Engineer: The target is a ClpX-type ZB domain-containing protein from Acidobacteriota.

Target sequence: MAGQSAEPTPAFHSKVPAGPLPATLDPAQFDNPIVQNAYAKAAKVKKVLYQQPCYCHCDRGFGHGSLLDCFAGKHGSVCDVCIKEAFYSYEQTKKKKTAAQIRTGIVNGEWQKVDVSKYETYPPQP

Starting nanobody, numbered sequentially: QVQLQESGGGLVQPGGSLRLSCAASGSHSMSGASGWYRQTPGNQRELVATIGIGGLKFYADSLKGRFTISRENAENTVYLQMNSLKPEDTAIYYCKYILLDDYDSLDDYWGQGTQVTVSS

Folding the sequences together gives this model.
């Protein structure tokens, strides 16, 4: 893609809404432990995910408003990008990063380096 | 409508290898994830391996690097290379495709299964 630095950032919300956020799907409906972990972690950081773009470009394809929408539906269960961005967001939240700091990392492609092998057992071991 | 054709099963001695294939046809869209499952009598199907839209792979722990999932997108075919086979790998192996349709919903498709028997 020519001019990648000029490519618009996918849709996200800069602030958490006053009302409730959509529910994420129950991990129990999936049988792949990586997917189960992605949905479980997404549920823990919904406010952060609401504020993140998704580089699968589901905003253009399915009208998603942010990364959170991928986990309110089943799209996150088949999409590598959604999964890695959710894990990235969870890991950075545990490191006390703000949603804006996490978004800067996602825009810079840092989610691509997530080690998915850490999430191959569900439920996670203590 | 998607039709799945599995092949490559059979009888093999412990330590041997087999390559399973699952070819998909008849789909409007082939966007989605694929996987292999196996089932022994009296038990639930268990996940063996998956490959996501972007190539992200998962393997069940019991395989310990003995199996490799791969996909040939030009042929709409997913493969399972099984090496160092053990008697406990004896099962019916099913392929599964999870496809995103035109309405942003997922449809599950299953093959009919292919028998793998590991016996001396």
């Amino acid at each position: 893609m020519a001019g990648q630095s000029a490519e618009p950032t996918p849709a996200f919300h800069s602030k958490v809404p006053a009302g409730p956020l959509p529910a994420t799907l129950d991990p129990a409906q999936f049988d792949n432990p990586i997917v189960q972990n992605a949905y479980a972690k997404a549920a823990k950081v919904k406010k952060v995910l609401y504020q993140q773009p998704c580089y699968c470009h589901c905003d253009r394809g399915f009208g998603h408003g942010s990364l959170l929408d991928c986990f309110a539906g089943k799209h996150g269960s088949v999409c590598d990008v959604c999964i890695k961005e959710a894990f990235y967001s969870y890991e950075q939240t545990k490191k006390k990063k703000t949603a804006a700091q996490i978004r800067t990392g996602i825009v810079n492609g840092e989610w691509q380096k997530v080690d998915v092998s850490k999430y191959e057992t569900y439920p996670p071991q203590p | 409508q998607v039709q799945l054709q599995e092949s490559g099963g059979g009888l093999v001695q412990p330590g041997g290898s087999l390559r399973l294939s699952c070819a998909a046809s008849g789909s409007h869209s082939m966007s989605g994830a694929s996987g292999w499952y196996r089932q022994t009598p009296g038990n639930q199907r268990e996940l063996v391996a998956t490959i996501g839209i972007g190539g992200l792979k998962f393997y069940a722990d019991s395989l310990k690097g003995r199996f490799t999932i791969s996909r040939e997108n030009a042929e709409n075919t997913v493969y399972l290379q099984m090496n160092s086979l053990k008697p406990e790998d004896t099962a019916i192996y099913y392929c599964k495709y999870i496809l995103l349709d035109d309405y942003d919903s997922l449809d599950d498709y299953w093959g009919q299964g292919t028998q793998v028997t590991v016996s001396s």

Analyst: All structures and effects on binding here are computed predictions, not measurements.

Engineer: The binder's Leu56, in CDR2, rests against the target's Asp80, Ile83 and Val116, and hydrogen-bonds to Asp80 through its backbone. Does p.Leu56Lys hold the target more firmly than the starting design, our baseline?

Analyst: No, far less firmly, by prediction. No reliable bound arrangement emerges. Lysine could pair with aspartate in principle, but its charge probably suits the hydrophobic Ile83 and Val116 poorly.

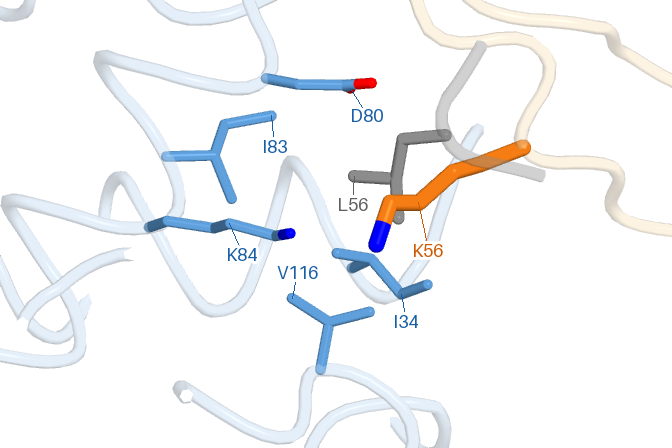
Binder mutation p.Leu56Lys near target Asp80, Ile83 and Val116, with the old side chain gray, the new one orange and target residues blue. In every panel, a dashed line is a polar contact in that particular model; the text follows the consensus of the predictions, so the two can differ.

Engineer: Does p.Leu56Ser, replacing the same leucine, hurt or help binding?

Analyst: It is predicted to hurt badly, again leaving the binder's placement uncertain. With both a long charged residue and a small polar one faring poorly, leucine's nonpolar bulk seems to be what matters.

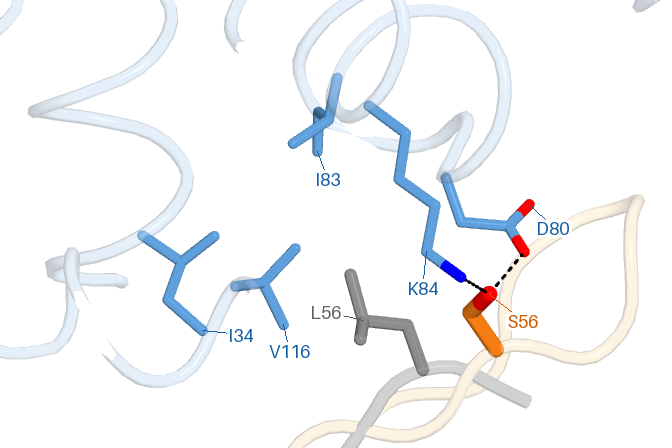
Binder mutation p.Leu56Ser near target Asp80, Ile83 and Val116.

Engineer: In CDR1, the binder's Ala33 sits against target Val78. Is p.Ala33Asp harmful or helpful to the complex?

Analyst: Harmful, in the prediction. The binder docks differently, and the aspartate only grazes target Asn32. Burying a carboxylate against valine would be costly, which may explain the shift.

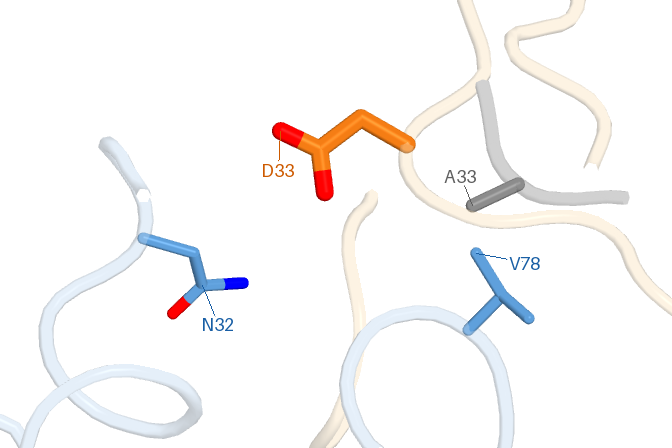
Binder mutation p.Ala33Asp with target Asn32 and Val78.

Engineer: The binder's Leu106, in CDR3, touches target Lys74 and Val78. Could p.Leu106Val boost binding?

Analyst: Yes, it is predicted to, and this variant becomes the baseline. Valine keeps only the Lys74 contact, but the binder gains a hydrogen bond from its Ile53 backbone to target Asp80, and a salt bridge from its Lys96 to target Asp31. The shorter side chain may let the whole binder settle more closely.

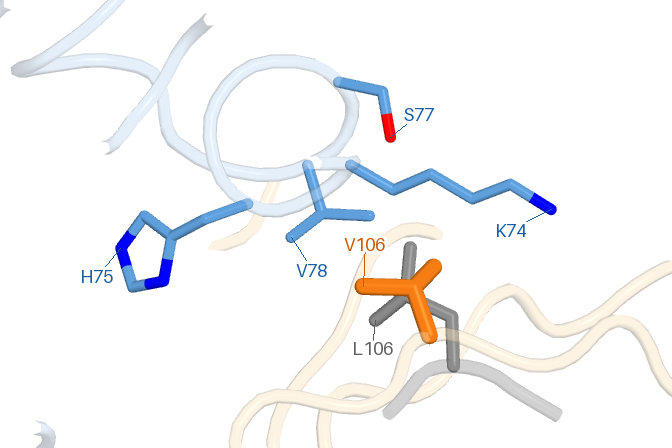
Binder mutation p.Leu106Val near target Lys74 and Val78.

Engineer: Gly52, in the binder's CDR2, only brushes target Val78 and Asp80. Which binds more tightly, p.Gly52Ser or the baseline?

Analyst: Their predicted binding is equivalent, so glycine stays. Serine hydrogen-bonds to Asp80, while the backbones of binder Ile53, Gly55 and Leu56 let go of it. The new bond probably just compensates for those lost.

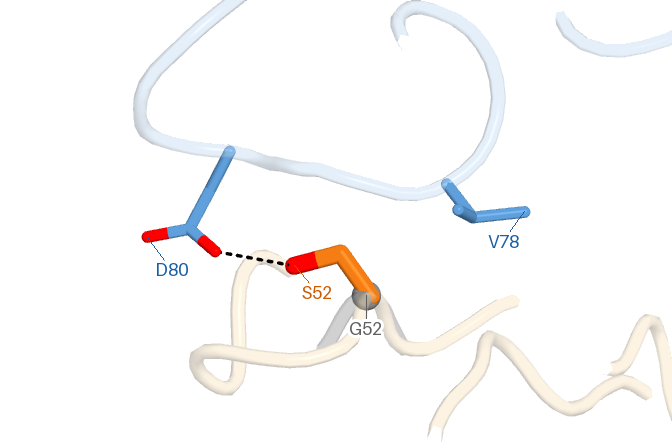
Binder mutation p.Gly52Ser with target Val78 and Asp80.

Engineer: The binder's Asp104, in CDR3, lies against target Phe62 and hydrogen-bonds to target His64 and His75. Does p.Asp104Leu give a firmer hold?

Analyst: No, the predicted hold is much weaker. Leucine still meets Phe62 but bonds to neither histidine. A bulky hydrophobic group may fit poorly beside those polar rings, so the loss need not come from the missing bonds alone.

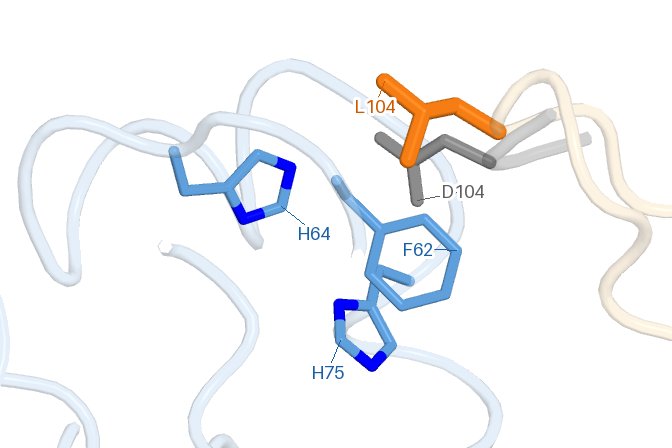
Binder mutation p.Asp104Leu with target Phe62, His64 and His75.

Engineer: The binder's Val106 leans on target Lys74. Does p.Val106Gln hurt or help?

Analyst: It hurts predicted binding severely. Glutamine still touches Lys74, and binder Leu100 picks up target Lys74 and Val78, but binder Asp104 loses its bond to His75. The longer, polar side chain may disturb CDR3. Valine, the smallest of the three residues tried, fares best here.

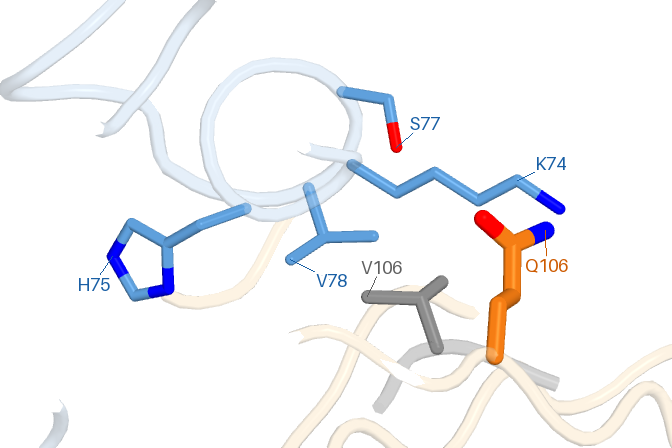
Binder mutation p.Val106Gln near target Lys74, His75 and Val78.

Engineer: The binder's Ile53, in CDR2, contacts target Val78, pairs with it backbone to backbone, and uses its backbone to bond to Asp80 too. Is p.Ile53Leu harmful or helpful?

Analyst: Roughly neutral by prediction, so isoleucine remains. Leucine gives up the packing against Val78 but preserves both hydrogen bonds, suggesting that this position works mostly through its main chain.

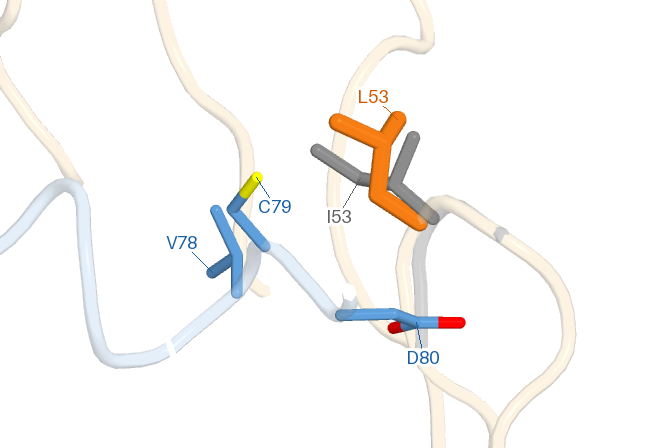
Binder mutation p.Ile53Leu with target Val78, Cys79 and Asp80.

Engineer: Nearby, the backbone of binder Gly55 hydrogen-bonds to target Asp80. Could p.Gly55Val strengthen binding?

Analyst: No, it is expected to weaken it greatly. Valine hardly reaches Asp80, binder Ile53 loses its bond there, and the binder's framework Leu47 leaves target Asn32. Glycine allows backbone angles that branched valine resists, and this turn probably needs them.

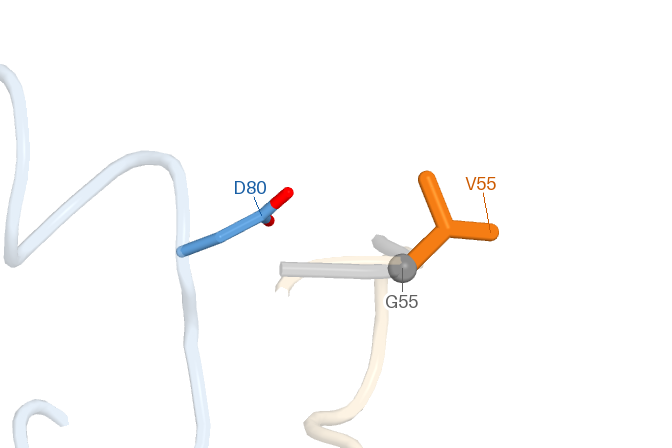
Binder mutation p.Gly55Val with target Asp80.

Engineer: The binder's Thr50, in CDR2, hydrogen-bonds to target Asn32. Between p.Thr50Ser and the baseline, which binds more tightly?

Analyst: Neither, as modelled, and threonine stays. Serine makes the same bond, so the hydroxyl seems to do the work and the methyl adds little.

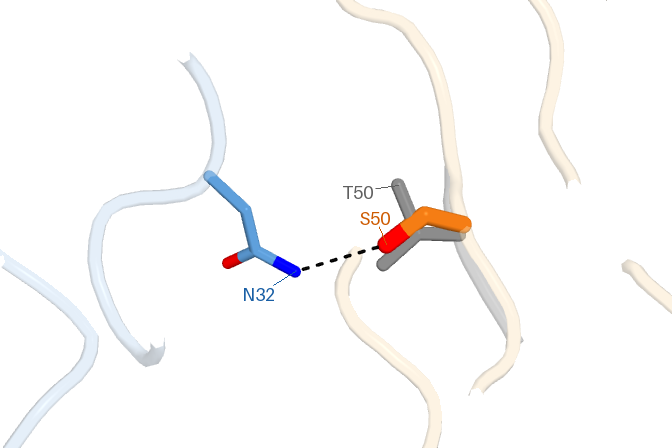
Binder mutation p.Thr50Ser with target Asn32.

Engineer: Back to binder Gly52, with its faint contact with target Val78 and Asp80. Does p.Gly52Val grip more firmly than the baseline?

Analyst: Yes, the predicted grip is firmer, and valine is carried forward. It nestles against target Val78, Cys79 and Asp80. Binder Ile53 now bonds to the backbone of Asp80, while the earlier bonds from Ile53, Gly54 and Gly55 to that residue disappear. Filling space with nonpolar atoms apparently outweighs those losses, where serine only broke even.

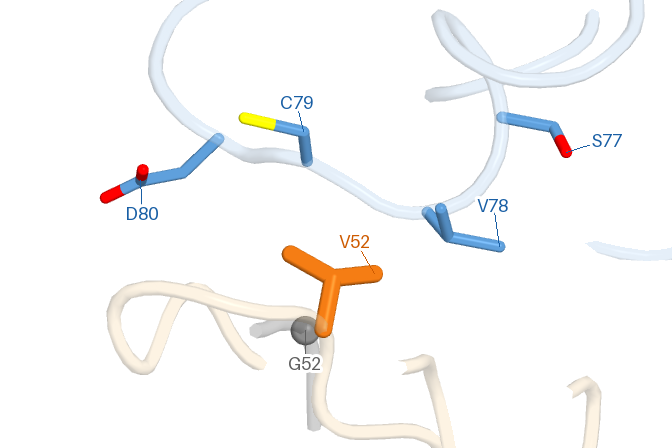
Binder mutation p.Gly52Val with target Val78, Cys79 and Asp80.

Engineer: With binder Val52 now against those three target residues, does p.Val52Phe hurt or help?

Analyst: It helps predicted binding, making this the new baseline. The ring reaches target Val35, Val78 and Ile83. Binder Ile53, Gly54 and Gly55 recover their earlier bonds to Asp80, though Ile53 drops the backbone pairing with it and binder Leu56 loses Ile83. Phenylalanine probably fills a hydrophobic hollow while letting the loop cradle the aspartate.

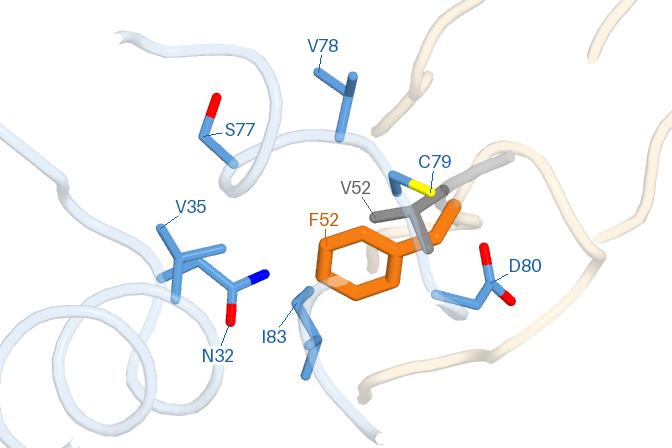
Binder mutation p.Val52Phe with target Val35, Val78, Asp80 and Ile83.

Engineer: Tyr103, in the binder's CDR3, just skims target Phe62. Is p.Tyr103Asn harmful or helpful?

Analyst: Neither, according to the prediction, so tyrosine is kept. Asparagine makes no lasting contact with the target, and the ring probably had little to contribute.

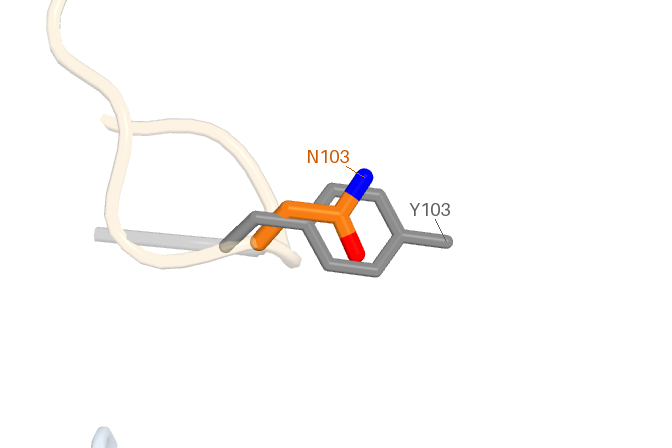
Binder mutation p.Tyr103Asn, with no target residue close enough to be drawn.

Engineer: Binder Asp104 now touches target Phe62 and His64, and still bonds to both His64 and His75. Could p.Asp104Gly boost binding?

Analyst: No, predicted binding stays level, and aspartate remains. Glycine makes only glancing contact with Phe62, so the histidine bonds look dispensable in this baseline. That suggests leucine's earlier penalty came from its bulk or hydrophobicity, although the contacts don't settle it.

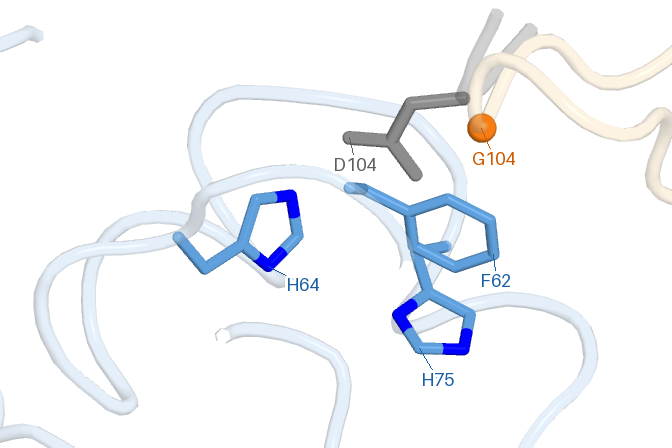
Binder mutation p.Asp104Gly with target Phe62, His64 and His75.

Engineer: The binder's Phe58, in CDR2, covers target Asn32, Pro33, Ile34 and Glu120. Which binds more tightly, p.Phe58Tyr or the baseline?

Analyst: They look equivalent in the prediction, so phenylalanine stays. Tyrosine covers the same residues. The ring presumably supplies the contact, with room for a hydroxyl but no reward for it.

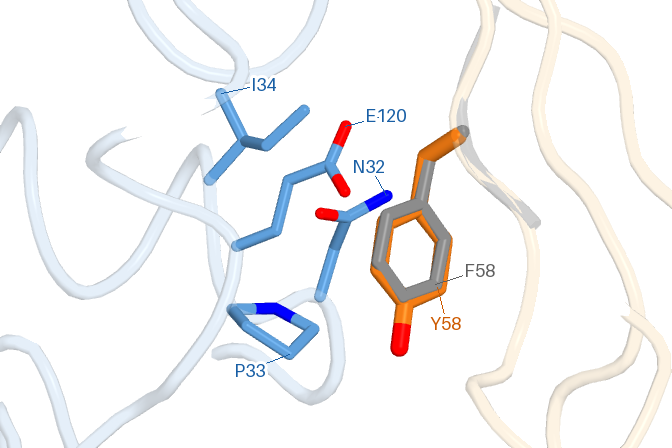
Binder mutation p.Phe58Tyr with target Asn32, Pro33, Ile34 and Glu120.

Engineer: Gly54, in the binder's CDR2 turn, makes a backbone hydrogen bond to target Asp80. Is the target held more firmly with p.Gly54Pro?

Analyst: No, less firmly, as computed. Proline touches Asp80 but has no backbone NH to donate. Binder Ile53 switches its bond to the backbone of Asp80, and the salt bridge from binder Lys64 to target Glu120 is lost. The missing donor and stiffer turn are plausible causes.

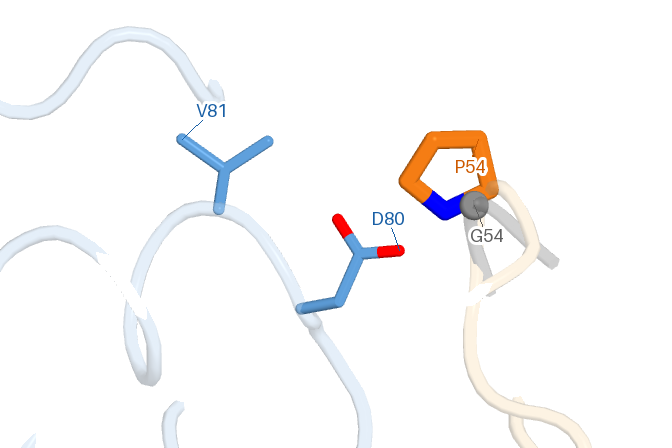
Binder mutation p.Gly54Pro with target Asp80 and Val81.

Engineer: The binder's Leu100, in CDR3, rests on target Phe62 and His75. Does p.Leu100Met hurt or help?

Analyst: Neither, by prediction, and leucine is retained. Methionine keeps both contacts and also reaches target Val78. Either nonpolar side chain seems to cover this patch adequately.

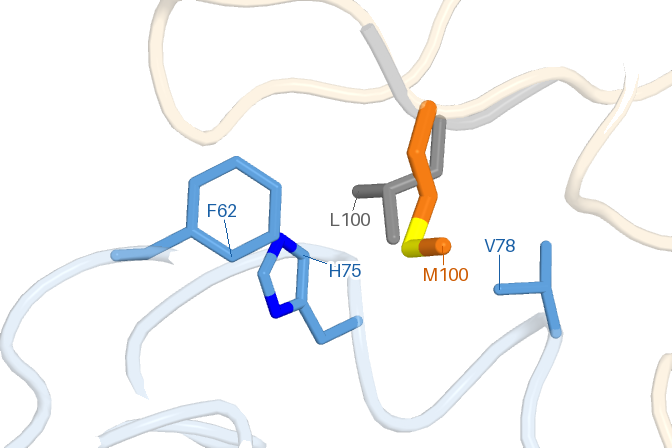
Binder mutation p.Leu100Met with target Phe62, His75 and Val78.

Engineer: Ile98, also in the binder's CDR3, presses on target Val78. Is p.Ile98Leu harmful or helpful?

Analyst: The predicted effect is about neutral, so isoleucine stays. Leucine draws back from Val78 while binder Val106 comes into contact with it, perhaps making up the difference.

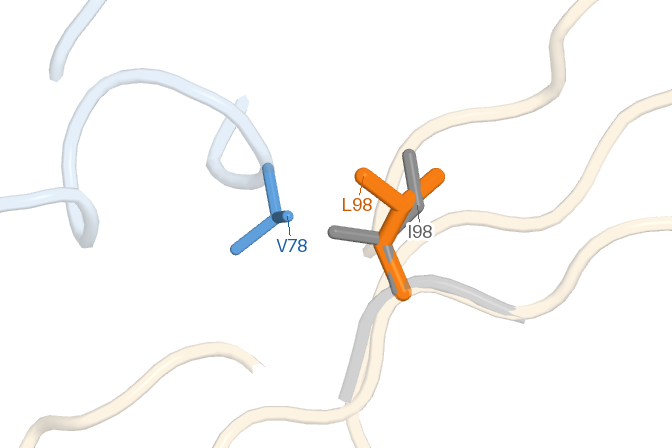
Binder mutation p.Ile98Leu with target Val78.

Engineer: Which design comes out best overall?

Analyst: The one carrying p.Gly52Phe + p.Leu106Val. It is predicted to bind far better than the starting design, with a confidently modelled interface.

Final sequence: QVQLQESGGGLVQPGGSLRLSCAASGSHSMSGASGWYRQTPGNQRELVATIFIGGLKFYADSLKGRFTISRENAENTVYLQMNSLKPEDTAIYYCKYILLDDYDSVDDYWGQGTQVTVSS

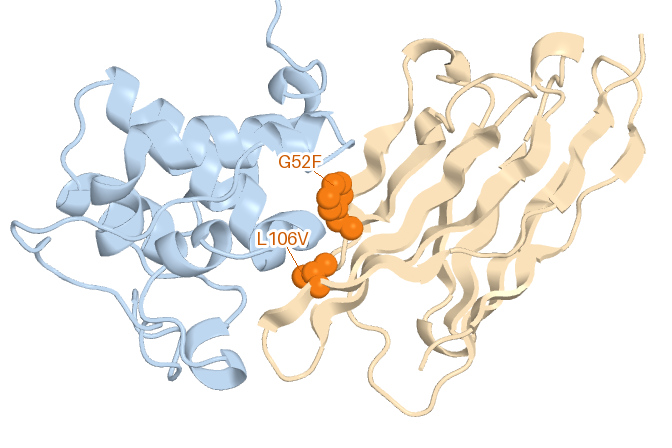
The final complex, with the target pale blue, the binder pale orange and the side chains changed by p.Gly52Phe + p.Leu106Val as orange spheres.

Engineer: What does this target want from a binder?

Analyst: The predictions favor hydrophobic cover around target Val78 and Ile83, together with backbone hydrogen bonds to Asp80. CDR2 supplies both. It does best with a large aromatic at binder position 52, isoleucine or leucine at 53, glycines at 54 and 55, and leucine at 56. Around target Asn32, either hydroxyl residue tried at binder position 50 serves, as does either aromatic at 58, and the binder's framework Tyr37 and Leu47 add contacts with target Asp31 and Asn32.

In CDR3, the predictions favor compact valine at 106 beside target Lys74, and accept similar nonpolar residues at 98 and 100. Position 103 seems to matter little, and 104 takes aspartate or glycine.

They argue against charged or small polar residues at binder position 56, aspartate at 33, proline at 54, valine at 55, leucine at 104 and glutamine at 106. An added contact alone is no guarantee of better predicted binding, because it often comes at the cost of others nearby.